A minibinder against carbonic anhydrase

The binder covers a largely nonpolar patch near the C-terminus of carbonic anhydrase: a helix rich in alanine and valine, the loop after it, and a neighbouring strand that runs into a proline-rich tail.

The target sequence is: MTTFDTLLERNKDFAAQQSATGGLMPSLSESLPAVRALIIGCADMRVDPAHVLGLKPGEAVVIRNIGGRVTPDTLYEMGLLGRIGQVAESIPGGGGEFHLIVLHHTDCGITRLAGNPDMLTRYFKISVEELPAQAILDPRVAVAADVAVFKATPALPAEWLVSGLVYDVATGLIDVVVPPAPLCPTE

The starting binder, 90 residues long, is: SSRLERVLARAAEPIDRDGPRIVILQFRRRRLAEGVAARLARDDPDVSVGFVSRGGDDGPHSVILDPEPGLSVDELRRAVRRAIREAFDD

Structure prediction before any mutation:
């Protein structure tokens, strides 16, 4: 049996289990009020947010990219998610507590690009002079920098709780680098 | 000046709340934020410094401070106040 075939067999078991327990979510509009978080995480196979945080289905919207970074493309995708909710006439979180989480990790693969500033400047859409500020070799500073991008984004709902986390791939534990706090209007 | 004192007071709040952990300081003026970040990076080796600007001078501009474990809240506050005072009129 191929790797592909194994994945499809696992999916058949998943579908049967969800049908038996009523876990399927056929309506986006009905599912959005139960969402509690939007998570920006790394594509690294070791740090899937659903796995390392024990997320239940439908509990979070997750965007994954190289480094778990808040780039202009990340912000654009978040704008599209906001528009999708408007068209669906449904509010993520149902007006309750909602978390915006940046999840970085130790030994991040983005560090292997440190010797290629041209790729990094294109990815972040910045000048080479601005590249050190992305702090790609320091996950604590990097996750705080990405939280700061959200704090500087006025279109985001001010009541959302923003936080920055670093997952340690050697221990499996999360360090809360920026504790959750409401997005504040910038000055 | 009263403007300087307001800036100093605003910087104290996140330091007192979050120090000696990571602190995010936000400024309206890019040159002030940049000057504060540059001075802290140059003069205070016990603090790792990041800087985030969303382009141009329109702000907000963020200075990220990650102090080493042995640095006290009071030491961080003094370093930040010195950097702000020195950069304020740049």
């Amino acid at each position: 049996m191929t790797t592909f075939d194994t994945l499809l067999e696992r999916n058949k078991d998943f579908a049967a289990q969800q049908s038996a327990t009523g876990g399927l979510m056929p309506s986006l509009s009905e599912s959005l009020p139960a969402v509690r978080a939007l998570i920006i995480g790394c594509a690294d196979m070791r740090v899937d947010p659903a796995h390392v945080l024990g997320l239940k289905p439908g509990e979070a919207v997750v965007i994954r990219n190289i480094g778990g970074r808040v780039t202009p493309d990340t912000l654009y995708e978040m704008g599209l998610l906001g528009r999708i909710g408007q068209v669906a006439e449904s509010i993520p979180g149902g007006g309750g507590e909602f978390h915006l989480i940046v999840l970085h990790h130790t030994d991040c693969g983005i560090t292997r690009l440190a010797g290629n500033p041209d790729m990094l400047t294109r990815y972040f859409k910045i000048s080479v002079e601005e590249l050190p500020a992305q702090a790609i070799l320091d996950p604590r500073v990097a996750v705080a920098a990405d939280v700061a991008v959200f704090k500087a984004t006025p279109a985001l709902p001010a009541e959302w709780l923003v936080s920055g986390l670093v997952y340690d791939v050697a221990t499996g534990l999360i360090d809360v680098v920026v504790p959750p706090a409401p997005l504040c209007p910038t000055e | 000046s009263s403007r300087l004192e307001r800036v100093l007071a605003r910087a104290a709040e996140p330091i007192d709340r979050d120090g000696p952990r990571i602190v995010i300081l936000q400024f309206r003026r890019r040159r002030l934020a940049e000057g504060v970040a540059a001075r802290l990076a140059r003069d205070d080796p016990d603090v790792s410094v990041g800087f985030v600007s969303r382009g141009g001078d329109d702000g907000p501009h963020s200075v990220i401070l990650d102090p080493e474990p042995g640095l006290s809240v009071d030491e961080l506050r003094r370093a930040v106040r010195r950097a702000i005072r020195e950069a304020f009129d740049d």

Every structure and reported effect here comes from computational prediction, not measurement. Each candidate makes a few swaps in the template, meaning the best design so far. Swapped residues always belong to the binder, and residues numbered above 90 to the target.

The first candidate is R21Q/I24V. Loop residue R21 has no steady target contact, while I24, on the first strand, rests against target V147, A148 and K151. With these swaps, predicted affinity falls. No reliable binding pose emerges, so the cause is unclear.

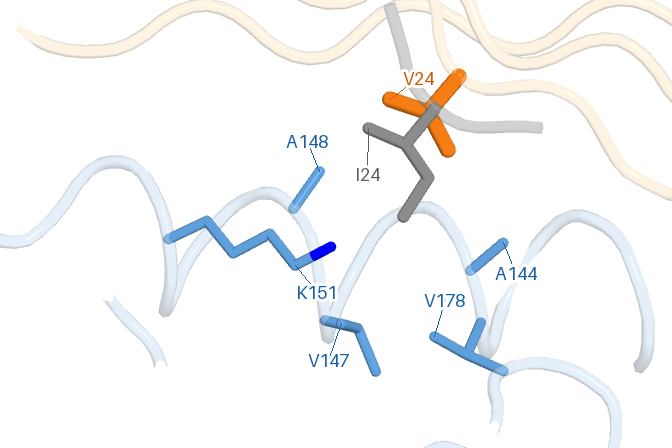
I24V is shown with the old side chain gray, the new one orange, and target residues including V147, A148 and K151 blue. The close-ups each come from a single predicted structure, whose polar contacts are dashed; some don't hold up in repeat predictions, and the text doesn't count them.

R10M/D66E alters two salt-bridging residues: R10 on the first helix pairs with target E187, and D66 on the third strand with R140, close to D138. The predicted affinity trails the template's. The binder cannot be placed with confidence; losing the arginine's charge may contribute, as may lengthening the acid.

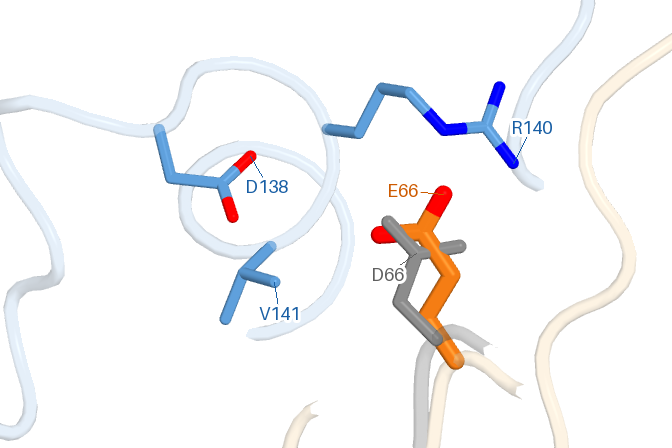
D66E is overlaid on the earlier pose beside target D138 and R140.

G50S/S62A changes the second and third strands, where G50 grazes target V141 and S62 grazes A148. The predicted verdict is improvement, and this becomes the template. S50 makes no steady contact, but A62 packs against A148, plausibly because a methyl suits that nonpolar spot better than a hydroxyl. The pose also shifts: binder D18 reaches P179 and Q26 hydrogen-bonds to the K151 backbone, while I22 and V52 lose some packing. Neither swap can take sole credit.

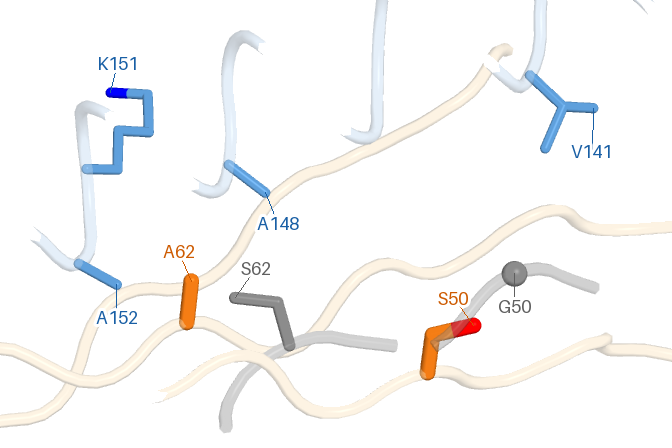
S62A and G50S are shown with target V141 and A148.

In I24F/F27L/R28K, I24 sits against target V147, A148, K151 and V178, F27 brushes the tail, and R28 hydrogen-bonds to E187. Modelled affinity drops sharply. There is no dependable pose, though a phenyl ring may be too bulky at position 24.

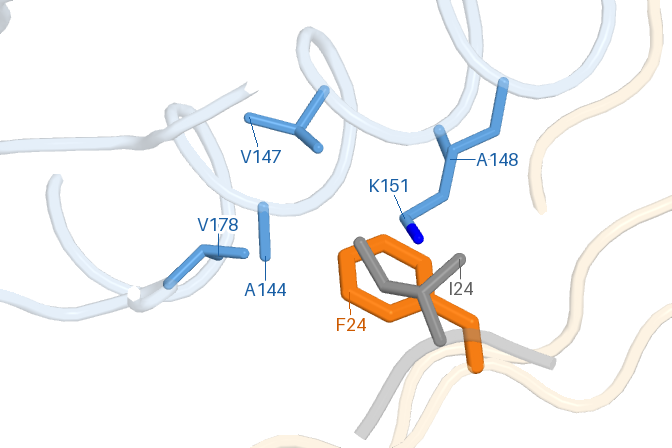
I24F is shown among target V147, A148, K151 and V178.

D18S/I22V/G55D replaces D18 against target P179, loop residue I22 against A144, and G55, which skims A152 and P154. The expected affinity is far below the template's. No convincing complex forms; shortening two packing side chains is one possible cause.

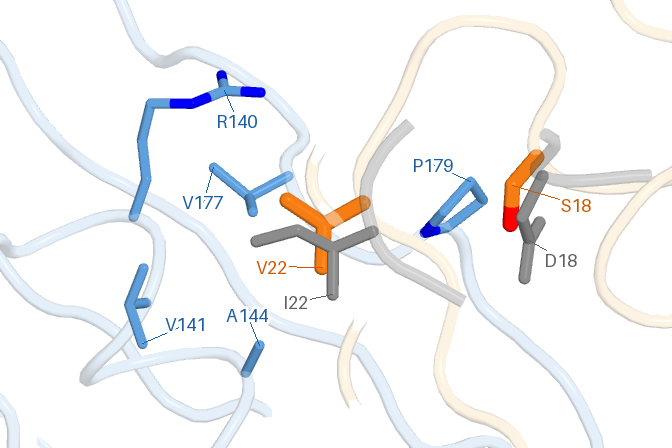
I22V and D18S are shown with target A144, V177 and P179.

R10D/F27L reverses the charge of R10, now lying on target T186, and replaces the ring that brushes T186 and E187. The prediction is severely impaired binding. The pose is unresolved, but an aspartate near E187 could be repelled.

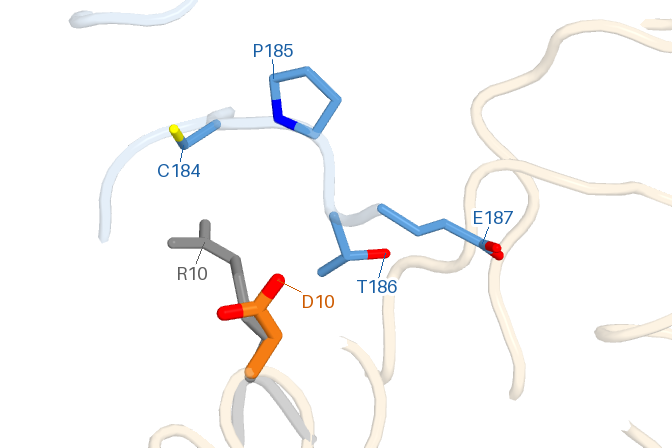
R10D is overlaid on the earlier pose near target T186 and E187.

In V7Y/Q26Y/R29N, helix residue V7 touches target E187, loop residue R29 forms a salt bridge with it, and Q26, on the first strand, bonds to the K151 backbone. Predicted affinity falls steeply. The binder finds no clear placement, perhaps because two bulky rings arrive as those polar side chains go.

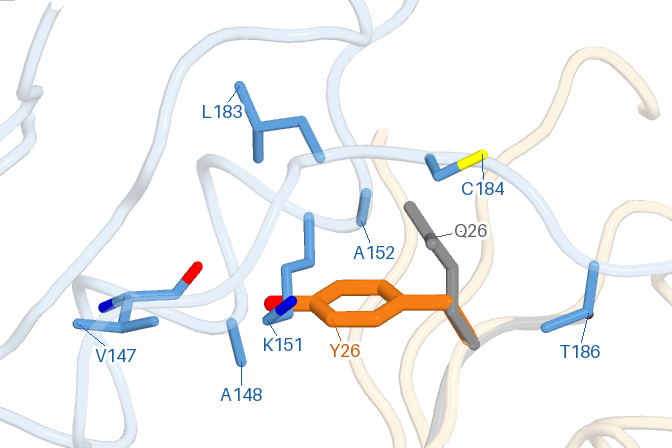
Q26Y is overlaid on the earlier pose near target K151 and L183.

V7Y/I22Q/I64M changes V7 against target E187, I22 against A144, and third-strand I64 against A145 and A148. The computed affinity is below the template's. With no trustworthy pose, I can only suggest that polar glutamine and long methionine fit this alanine surface poorly.

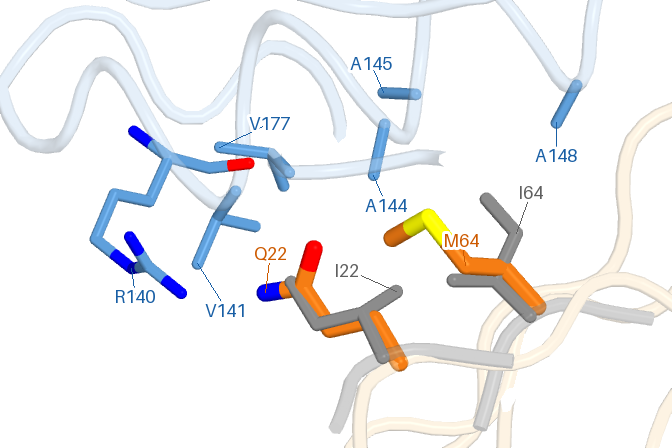
I64M and I22Q are shown with target A144, A145 and A148.

I24V/G56E/I64V trims both isoleucines that meet the target helix around A148 and changes a loop glycine with no steady contact. Binding is predicted to improve, and this becomes the template. V24 keeps A148 and K151, V64 touches the helix lightly, and E56 stays free. Binder I22 regains R140 and V177 and P60 gains K151, while R28 and R29 lose their bonds to E187. Smaller side chains may let the sheet settle differently. I24V also appeared in the first candidate, so its context evidently matters.

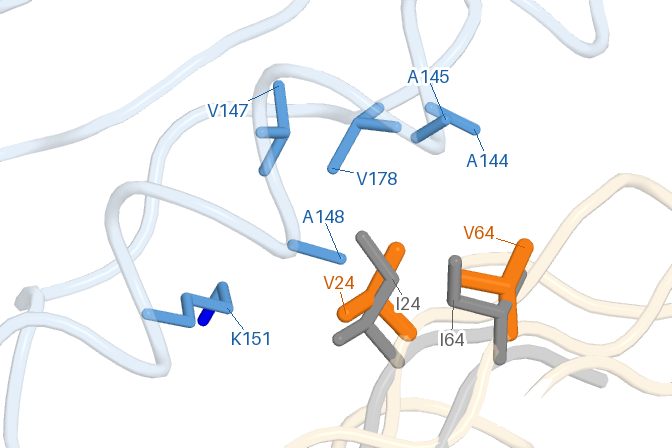
I24V and I64V are shown with target A144, A145, A148 and K151.

Q26E/V64L changes the glutamine now hydrogen-bonded to the backbone of target K151 and L183, and enlarges the valine skimming A144, A145 and A148. Modelled affinity plunges, and no firm pose remains. Glutamate cannot donate hydrogen bonds to backbone carbonyls as glutamine can, and leucine may crowd the helix; either could be responsible.

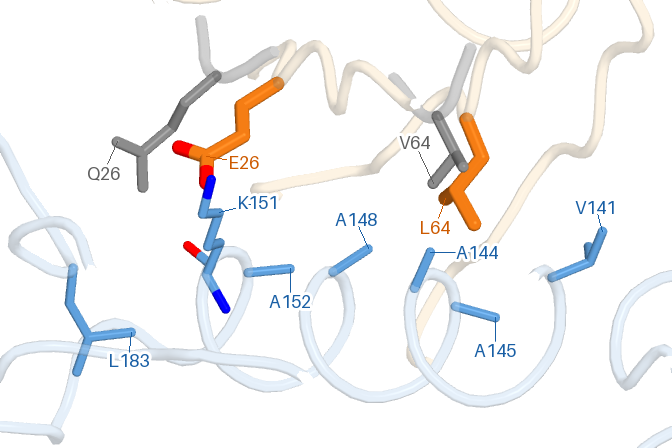
V64L and Q26E are shown with target A144, A148, K151 and L183.

A12D/P14E puts two acids on the first helix, at positions with no steady target contact. The predicted affinity exceeds the template's, and both swaps are carried forward. Neither acid engages the target, but nearby binder R17 now packs on P179 and A181, despite approaching the like charge of K151, while I22 and P60 lose some contacts. The benefit seems indirect, perhaps because removing a proline lets the helix adjust.

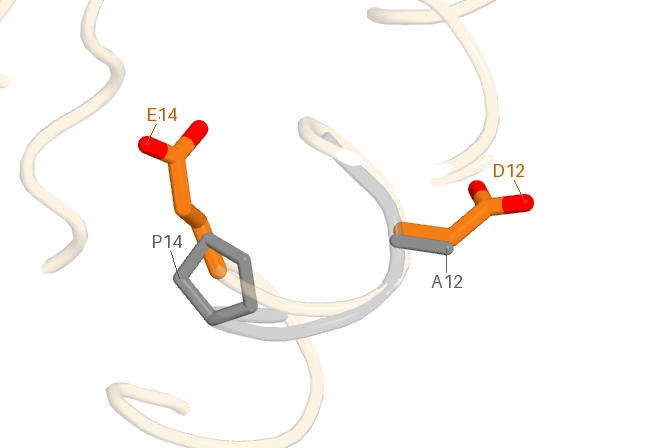
A12D and P14E are shown, with no target residue close enough to draw.

R21Q/P60G replaces R21, which grazes target R140, and the loop proline resting on A152 and P154. The predicted verdict is much weaker binding. Q21 gains a hydrogen bond to R140, but G60 only brushes K151 and A152. Losing the proline's packing and rigidity is a plausible cause.

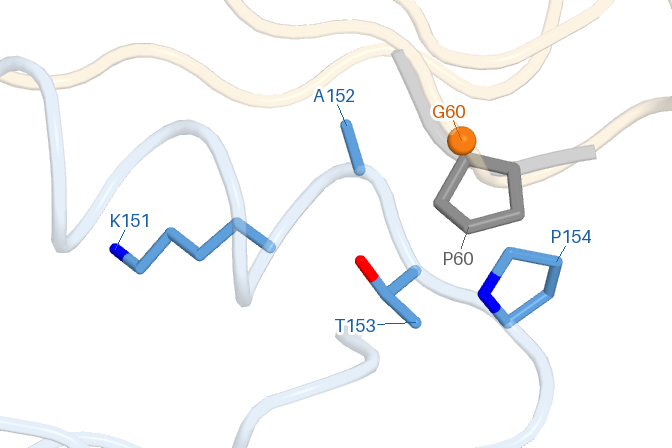
P60G is shown beside target A152 and P154.

In R54G/G59N/D66A, loop residue R54 lies on target A152 and T153, G59 has no steady partner, and D66 sits near the like-charged D138. Expected affinity falls heavily. N59 picks up P154, whereas G54 scarcely reaches A152 and A66 just grazes V141. The lost arginine packing may outweigh any relief of repulsion.

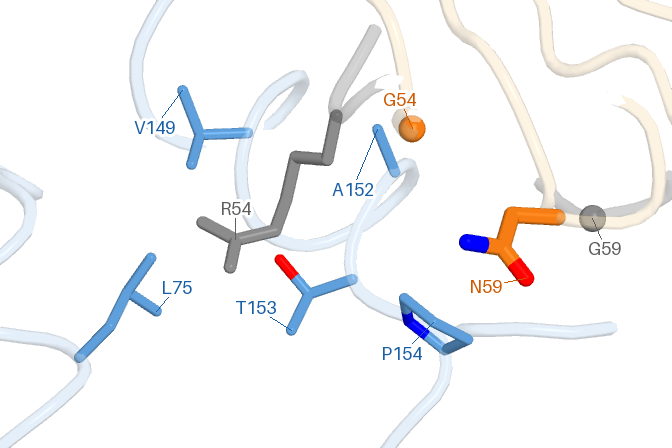
R54G and G59N are shown with target A152, T153 and P154.

R21Q/D66A pairs two earlier swaps, at the residues near target R140 and D138. The predicted affinity about equals that of the template, which is kept. Q21 again bonds to R140 and A66 removes the like-charge pairing, for no net gain. This points toward P60G and R54G/G59N as the costly parts of the previous two candidates.

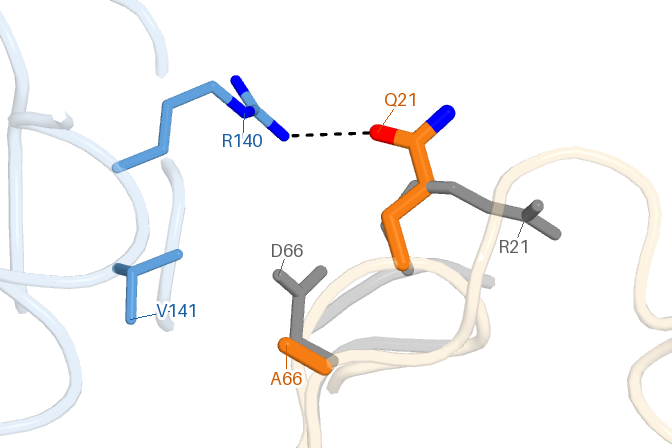
D66A and R21Q are shown with target R140 and V141.

R54G/P60G replaces both side chains covering target A152, T153 and P154. The prediction is a large impairment. Both glycines barely reach the target, and added packing by binder I22 and Q26 does not compensate, which supports a need to cover this patch.

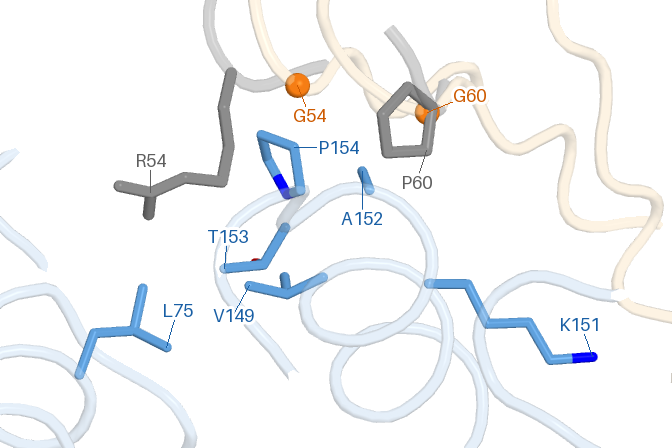
P60G and R54G are shown with target A152, T153 and P154.

R21Q/D57P/G59N changes R21, at the edge of target R140, and two loop residues without steady contacts. Computed affinity drops a long way, leaving no reliable pose. The contacts do not explain this, though adding a proline and removing a glycine could distort the loop carrying R54 and P60.

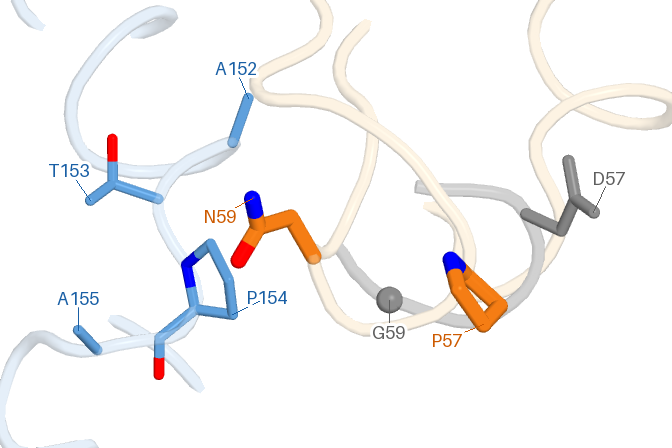
G59N and D57P are overlaid on the earlier pose near target T153 and P154.

R54Y/P60D puts a ring and an acid where arginine and proline meet target A152 through P154. The modelled affinity lags far behind the template's. Placement is uncertain; tyrosine may not follow the surface as flexible arginine does, and aspartate brings charge to a nonpolar contact.

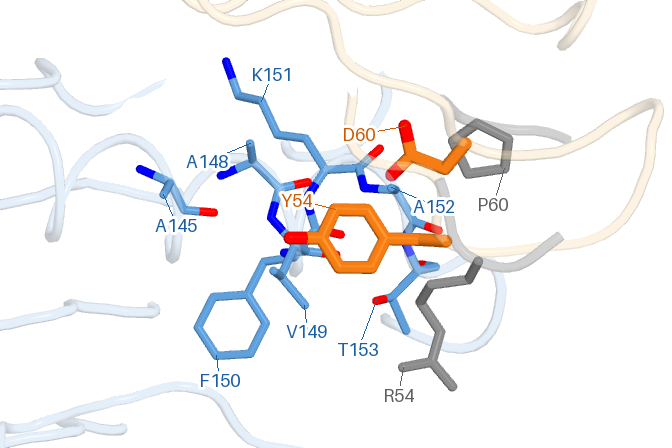
R54Y and P60D are overlaid on the earlier pose near target V149, A152 and T153.

Q26V/R54Y replaces the glutamine bonded to target K151 and L183 and the arginine on A152 and T153. Binding is predicted to be much worse, again without a settled pose. Valine cannot make the amide's hydrogen bonds, but the tyrosine may share the blame.

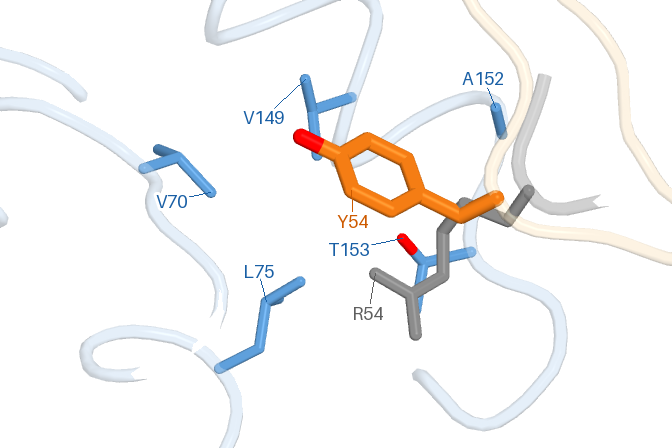
R54Y is overlaid on the earlier pose near target L75, A152 and T153.

The best design carries A12D/P14E/I24V/G50S/G56E/S62A/I64V. Its interface is modelled with confidence, and its predicted binding is far better than the starting design's.

Its sequence is: SSRLERVLARADEEIDRDGPRIVVLQFRRRRLAEGVAARLARDDPDVSVSFVSRGEDDGPHAVVLDPEPGLSVDELRRAVRRAIREAFDD

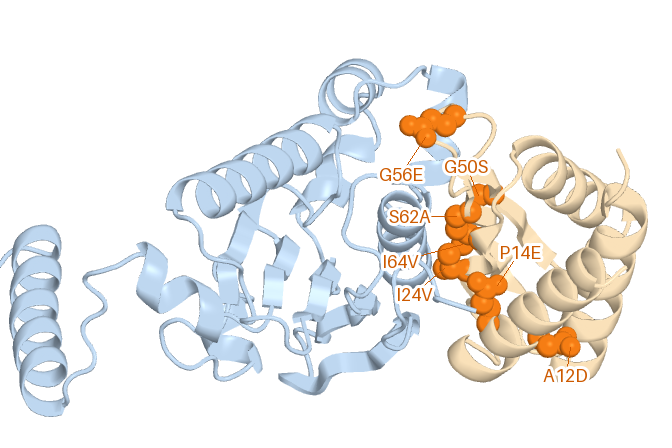
The final complex shows the target in pale blue, the binder in pale orange, and side chains changed from the start as orange spheres.

The predictions favor compact nonpolar side chains against the target helix at A144 and A148: binder V24, V52, A62 and V64, with I22 reaching across to V177. They favor glutamine at 26 for hydrogen bonds to the K151 and L183 backbone, and R54 and P60 to cover A152 through P154. On the binder's first helix, R10, R17 and D18 lie along the target's tail, with acids at 12 and 14 outside the interface, while a salt bridge to E187 appears dispensable.

They disfavor larger side chains at 24 and 64, loss of the amide at 26, and glycine or other tested replacements at 54 and 60. Since every candidate combines swaps, these preferences are inferences, best supported where several candidates agree.